The target is the Mutator MutT protein from Lactobacillales.

Target sequence: MQLTSLVYLERDERFLMLHRIKKAHDINQGKWVGIGGKFELGEAPLECAKREVKEETGWELEAAEFRGVVTFIYADDEPMYIFVYMGTLASDEVRENDEGVMAWIPKDEVLDLPLWEGDRLFLEPLMTSDELFDIKVVYDENSQLLAYEDNRQ

Starting minibinder: RSILEELAERYERAGIGALKLKGLSAEEIVEEVLRAVEERGGGDLSGIPVRLTFSPSEIDKAFEVERLFNRVRKSDPRYASVRLIILLSPDSN

All structures and binding outcomes here are computer predictions rather than measurements.

## Design 1: position 3

The first edit is isoleucine 3 to asparagine, in the binder's first helix. Ile3 rests against the target's Pro79, and its backbone hydrogen-bonds to Asp76. The thing to know about this edit is that it weakens the predicted interaction. Asn3 keeps that bond and adds one to the backbone of the target's Asp77, but leaves Pro79. The polar contact probably cannot repay the lost hydrophobic one, and the starting design remains the running best.

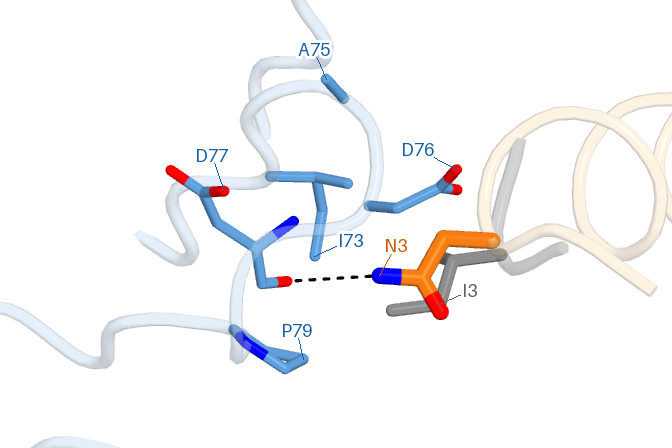
Isoleucine 3 to asparagine near the target's Asp76, Asp77 and Pro79, with the old side chain gray, the new one orange and target residues blue. Each close-up shows one of several predicted models, with close polar atoms joined by dashes; the text follows the consensus of the predictions, so the two can differ.

## Design 2: positions 3 and 39

Here isoleucine 3 to arginine comes with glutamate 39 to alanine, at a second-helix position with no consistent target contact. As far as predicted binding goes, the pair is detrimental. Arg3 hydrogen-bonds to the backbone of the target's Asp76 and Asp77, while Ala39 stays clear of the interface. Losing Pro79 again is the likely cost, though the edits are not separated. Neither is kept.

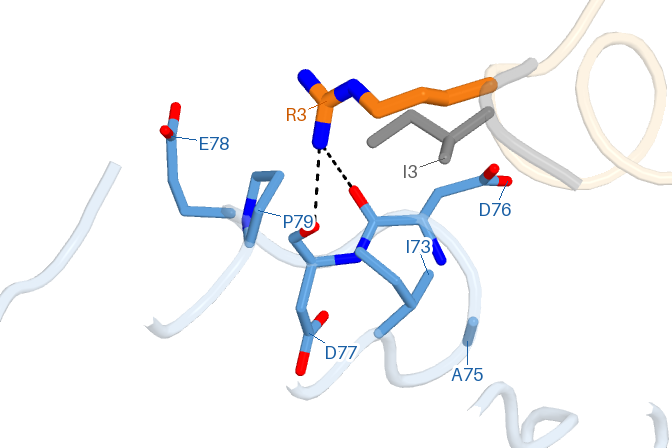
Isoleucine 3 to arginine beside the target's Asp76, Asp77 and Pro79.

## Design 3: position 84

Leucine 84 to tyrosine falls in the binder's second strand, where Leu84 only grazes the target's Tyr148, Glu149 and Asp150. This edit weakens predicted affinity and is dropped. Tyr84 lies against Asp150 and forms a backbone hydrogen bond with it, so the contacts do not explain the loss.

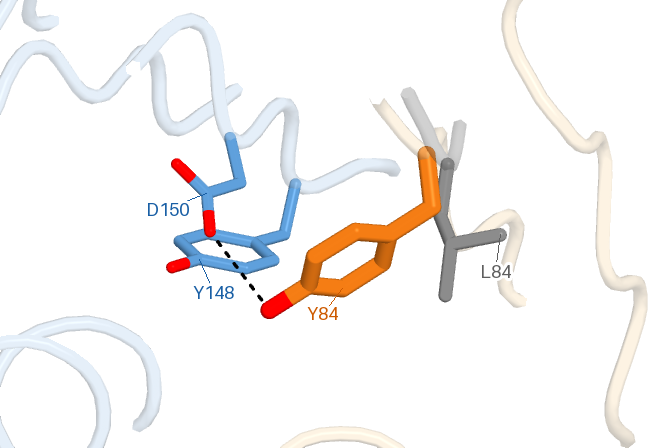
Leucine 84 to tyrosine with the target's Tyr148 and Asp150.

## Design 4: positions 56 and 69

The edits are proline 56 to arginine, in a binder loop, and phenylalanine 69 to histidine, in the third helix. Neither old residue touches the target consistently. If you make both, predicted binding goes up. Arg56 forms a salt bridge with the target's Glu117, lies along Gln144 and hydrogen-bonds to it and to the backbone of Leu145. His69 gains no contact, so the arginine's reach and charge are the likelier explanation, although it is not tested alone. Both edits enter the running best.

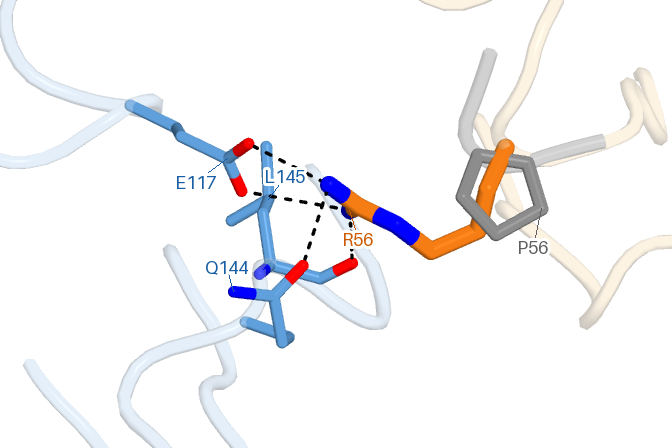
Proline 56 to arginine among the target's Glu117, Gln144 and Leu145.

## Design 5: position 66

Next is glutamate 66 to glutamine, in the third helix. Glu66 touches the target's Leu121, hydrogen-bonds to Tyr148 and pairs with Arg152, but also sits near the negative Asp150. The thing to know here is that the modelled interaction strengthens. Gln66 settles against Tyr148 and Asp150, and the binder's Asn70 now hydrogen-bonds to Asp150. Removing the repulsion while keeping the side chain's shape apparently outweighs the lost salt bridge. The edit is carried forward.

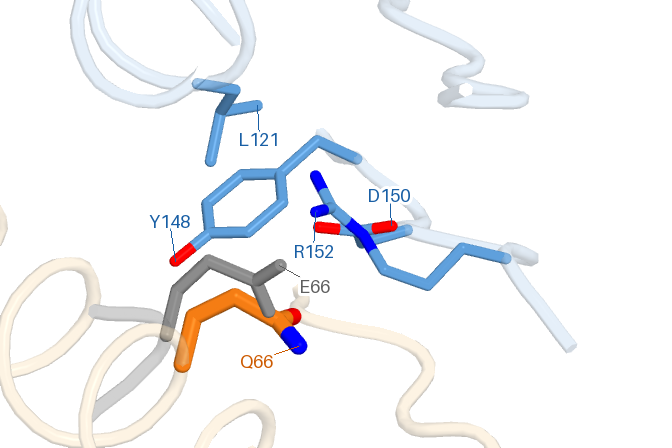
Glutamate 66 to glutamine with the target's Leu121, Tyr148, Asp150 and Arg152.

## Design 6: positions 49 and 71

This design combines proline 49 to arginine, in the first strand, with arginine 71 to glutamate, in the third helix. Neither position has had a lasting target contact. For predicted binding, the combination is beneficial. Arg49 makes a salt bridge with the target's Glu149, while Glu71 stays out of contact. The new charge pair plausibly accounts for the gain, though a contribution from Glu71 cannot be excluded. Both join the running best.

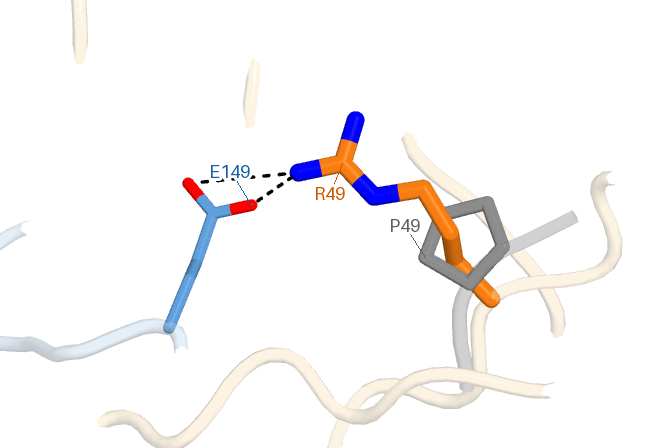
Proline 49 to arginine beside the target's Glu149.

## Design 7: positions 86 and 87

Isoleucine 86 to alanine and leucine 87 to phenylalanine alter the second strand. Ile86 meets the target's Tyr148 through both side-chain packing and a backbone hydrogen bond, while Leu87 brushes Leu146 and Ala147. Together the edits lower predicted affinity. Ala86 retains both kinds of contact and Phe87 rests on Ala147, but the binder's Leu88 no longer packs against the target's Leu146. The strand may sit less snugly, and the pair is discarded.

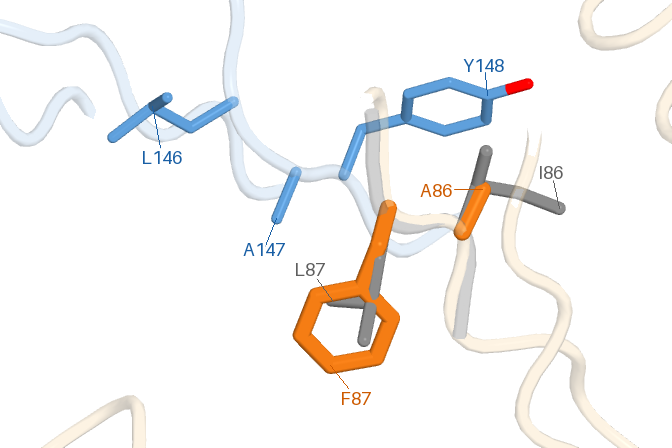
Isoleucine 86 to alanine and leucine 87 to phenylalanine along the target's Leu146, Ala147 and Tyr148.

## Design 8: positions 63 and 86

Phenylalanine 63 to leucine is paired with isoleucine 86 to tyrosine. From the third helix, Phe63 covers the target's Arg120, Leu121, Leu145 and Tyr148, the last shared with the binder's Ile86. If you make these edits, computed binding goes down. Tyr86 keeps its position's contacts, but Leu63 reaches only Leu121. Leucine is probably too small to span this largely hydrophobic patch, although Tyr86 may share the blame. The running best is unchanged.

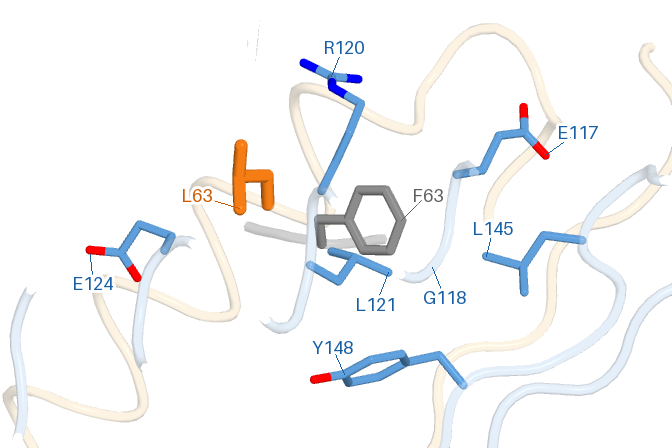
Phenylalanine 63 to leucine facing the target's Arg120, Leu121, Leu145 and Tyr148.

## Design 9: positions 11 and 74

The edits are tyrosine 11 to phenylalanine, in the first helix, and lysine 74 to glutamate, in the third. Tyr11 lies over the target's Ala147 and Glu149, hydrogen-bonding to the latter, and Lys74 pairs with Glu131. What matters about this pair is that it greatly weakens the predicted interaction. Without the hydroxyl, Phe11 holds only Ala147. Glu74 gains a salt bridge to the target's Arg152 but puts negative charge against Glu131. Both changes could well hurt, and neither is retained.

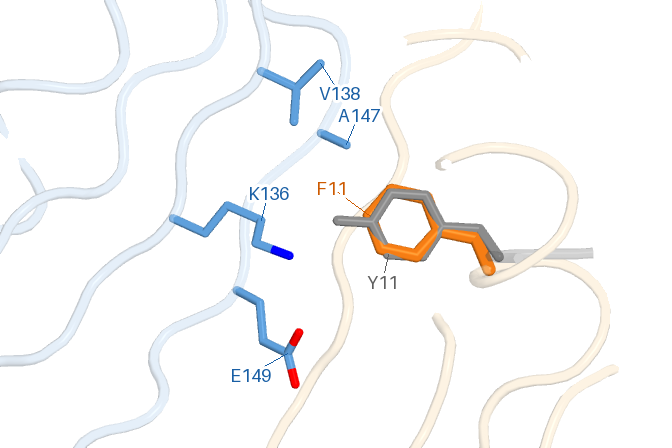
Tyrosine 11 to phenylalanine near the target's Ala147 and Glu149.

## Design 10: positions 2 and 88

Serine 2 to glutamine accompanies leucine 88 to isoleucine. Ser2, at the binder's amino terminus, skims the target's Asp76. Leu88, in the second strand, contacts Leu145 and Leu146 and pairs with the backbone of Leu146. As far as predicted binding goes, these edits are about neutral. Both new residues reproduce the old contacts, suggesting that either branched hydrophobe suits position 88. The running best stays as it is.

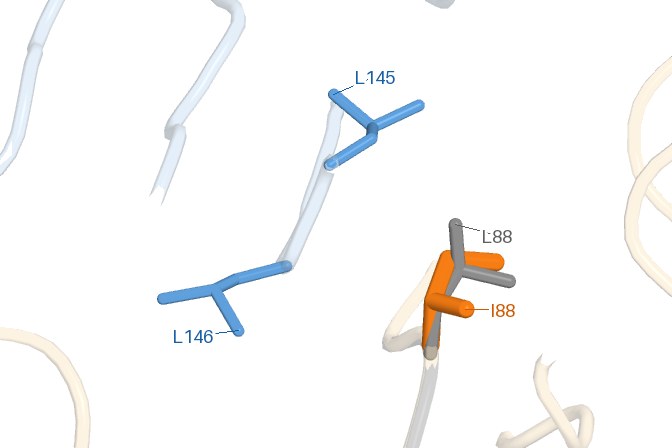
Leucine 88 to isoleucine against the target's Leu145 and Leu146.

## Design 11: position 11

Tyrosine 11 to glutamine, alone, replaces the ring that contacts the target's Ala147 and Glu149. The edit reduces predicted affinity and is not kept. Gln11 hardly reaches Ala147 and loses Glu149 altogether. Taken with the phenylalanine variant, this suggests that the ring provides the packing and also positions the hydroxyl for its hydrogen bond.

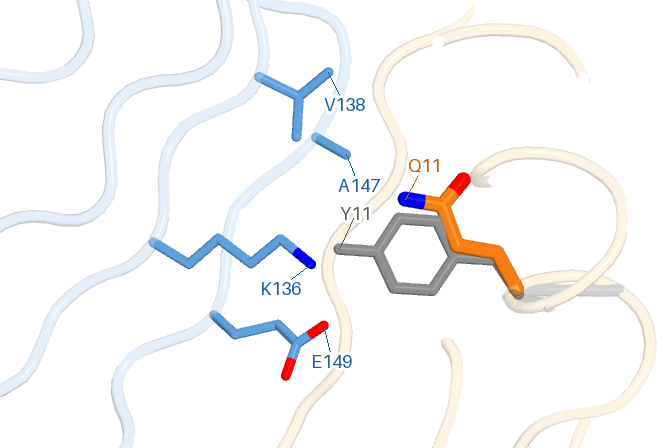
Tyrosine 11 to glutamine with the target's Ala147 and Glu149.

## Design 12: positions 3 and 83

Isoleucine 3 to tyrosine comes with arginine 83 to lysine. Ile3 touches the target's Asp76 and Pro79, while Arg83, in the second strand, lies against Asn151 and hydrogen-bonds to the backbone of Arg152. Make both edits and predicted binding falls. Tyr3 keeps Pro79 and reaches the target's Ile73, but the binder's Leu7 loses Ile73, perhaps crowded out by the ring. Lys83 keeps Asn151 without the hydrogen bond. Either change could be responsible, and both are dropped.

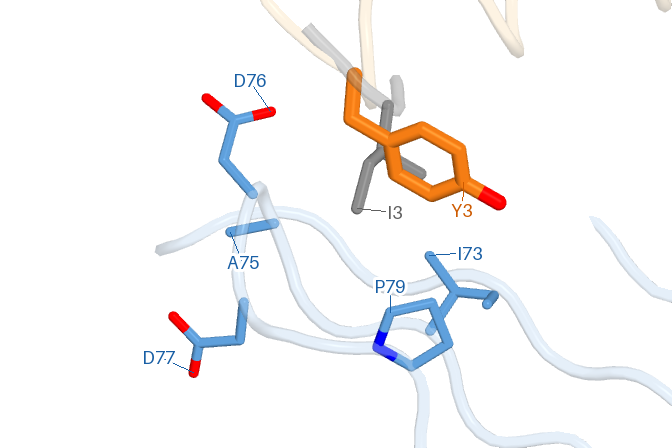
Isoleucine 3 to tyrosine near the target's Ile73, Asp76 and Pro79.

## Design 13: position 85

Isoleucine 85 to aspartate changes a second-strand residue that rests on the target's Glu149. The thing to know is that it sharply weakens the modelled interaction. Asp85 gains a hydrogen bond to the backbone of the target's Asp150, but sets its carboxylate beside Glu149, and the binder's Arg49 loses its salt bridge there. Repulsion probably compounds the loss of a hydrophobic residue well suited to a strand. Ile85 stays.

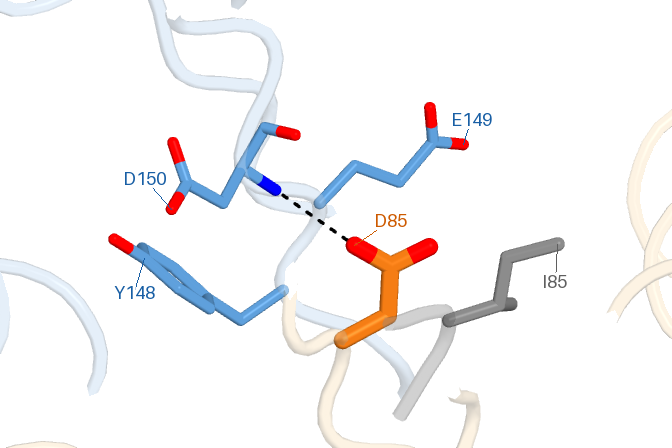
Isoleucine 85 to aspartate beside the target's Tyr148, Glu149 and Asp150.

## Design 14: positions 62 and 86

The edits are alanine 62 to proline, in the third helix, and isoleucine 86 to leucine. Both old residues hydrogen-bond through their backbones to the target's Tyr148. In terms of predicted binding, the pair is detrimental. Leu86 keeps Tyr148 and adds the target's Leu121, but Pro62 loses its bond and only grazes Leu121. The binder's Arg56 also gives up the target's Glu117. Proline may distort the helix, though its effect is not isolated. Neither edit is carried forward.

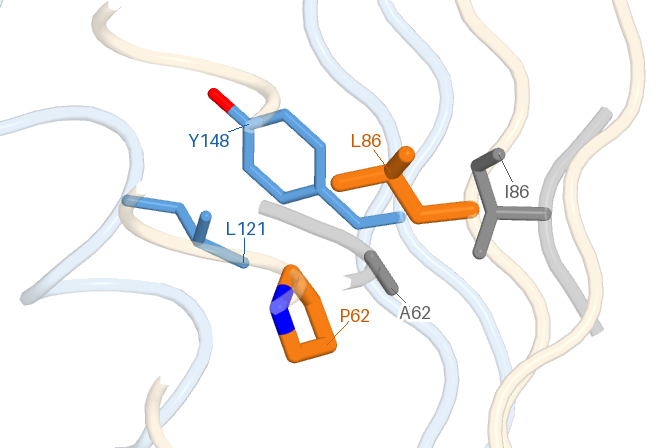
Isoleucine 86 to leucine and alanine 62 to proline with the target's Leu121 and Tyr148.

## Design 15: positions 4 and 85

Leucine 4 to valine is combined with isoleucine 85 to histidine. In the first helix, Leu4 nestles against the target's Ala75 and Leu146 and bonds through its backbone to Asp76, while Ile85 covers Glu149. These edits weaken predicted affinity substantially. Val4 makes only glancing contacts, and the binder's Ile3 also lets go of Asp76. His85 still touches Glu149. Valine is probably too short to anchor the helix, and a polar residue at 85 may add to the damage. Both are discarded.

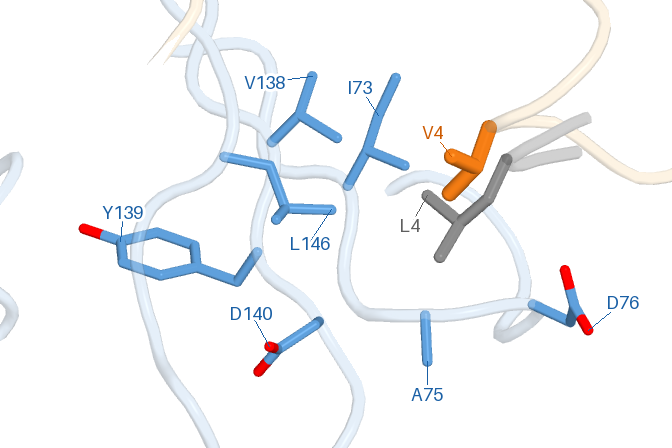
Leucine 4 to valine among the target's Ala75, Asp76, Val138 and Leu146.

## Design 16: positions 84 and 86

Leucine 84 to histidine comes with isoleucine 86 to tryptophan. Leu84 lightly touches the target's Tyr148 to Asp150, and Ile86 pairs with Tyr148. If you make these edits, predicted binding drops. His84 gains a backbone bond to Asp150 and Trp86 reaches the target's Leu121, but the binder's Ala62 and Phe63 lose their backbone bonds to Tyr148, and Phe63 leaves the target's Leu145. The bulky indole may displace the helix, although position 84 also fared poorly with tyrosine. Neither edit is kept.

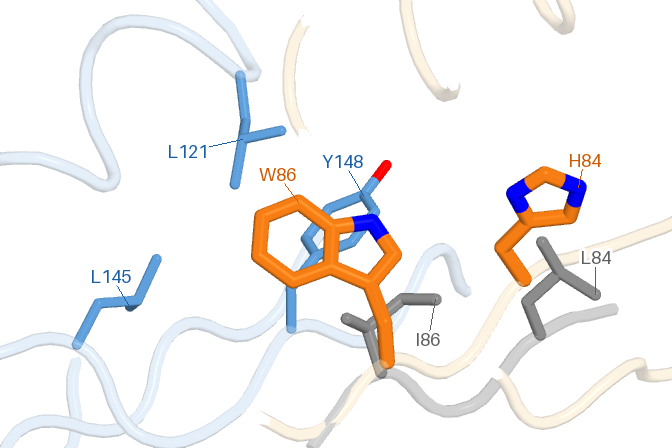
Isoleucine 86 to tryptophan and leucine 84 to histidine near the target's Leu121, Leu145 and Tyr148.

## What the target wants

The best overall is design 6, carrying Arg49, Arg56, Gln66, His69 and Glu71. It is predicted to bind far better than the start, with a confidently modelled interface.

Final sequence: RSILEELAERYERAGIGALKLKGLSAEEIVEEVLRAVEERGGGDLSGIRVRLTFSRSEIDKAFEVQRLHNEVRKSDPRYASVRLIILLSPDSN

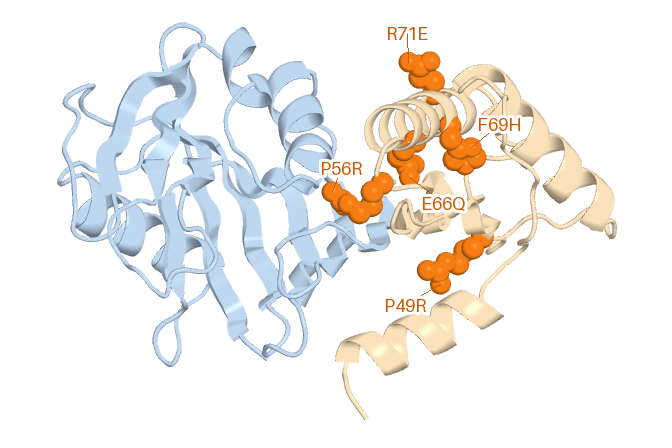
The final complex, with the target pale blue, the binder pale orange and side chains that differ from the start as orange spheres.

The predictions favor a binder that pairs its backbone with the target's Leu146 and Tyr148, through positions 88 and 86, and packs helices alongside. On that strand they favor Leu84, Ile85 and Ile86, with leucine or isoleucine at 88. Every replacement at 86 keeps the backbone bond yet belongs to a poorer design, always with a second edit.

In the binder's helices, the models favor Ile3 against the target's Pro79, Leu4 against Ala75 and Leu146, Tyr11 over Ala147 and Glu149, and Phe63 across the patch around Leu121 and Tyr148. Around this core they favor positive binder residues facing the target's acids: Arg49 to Glu149, Arg56 to Glu117 and Lys74 to Glu131, with neutral Gln66 beside Asp150.

They argue against negative charge near the target's Glu131, Glu149 or Asp150, smaller side chains at binder positions 4 and 63, proline at 62, and trading hydrophobic packing for an extra hydrogen bond. Several of these preferences rest on paired edits and are correspondingly less certain.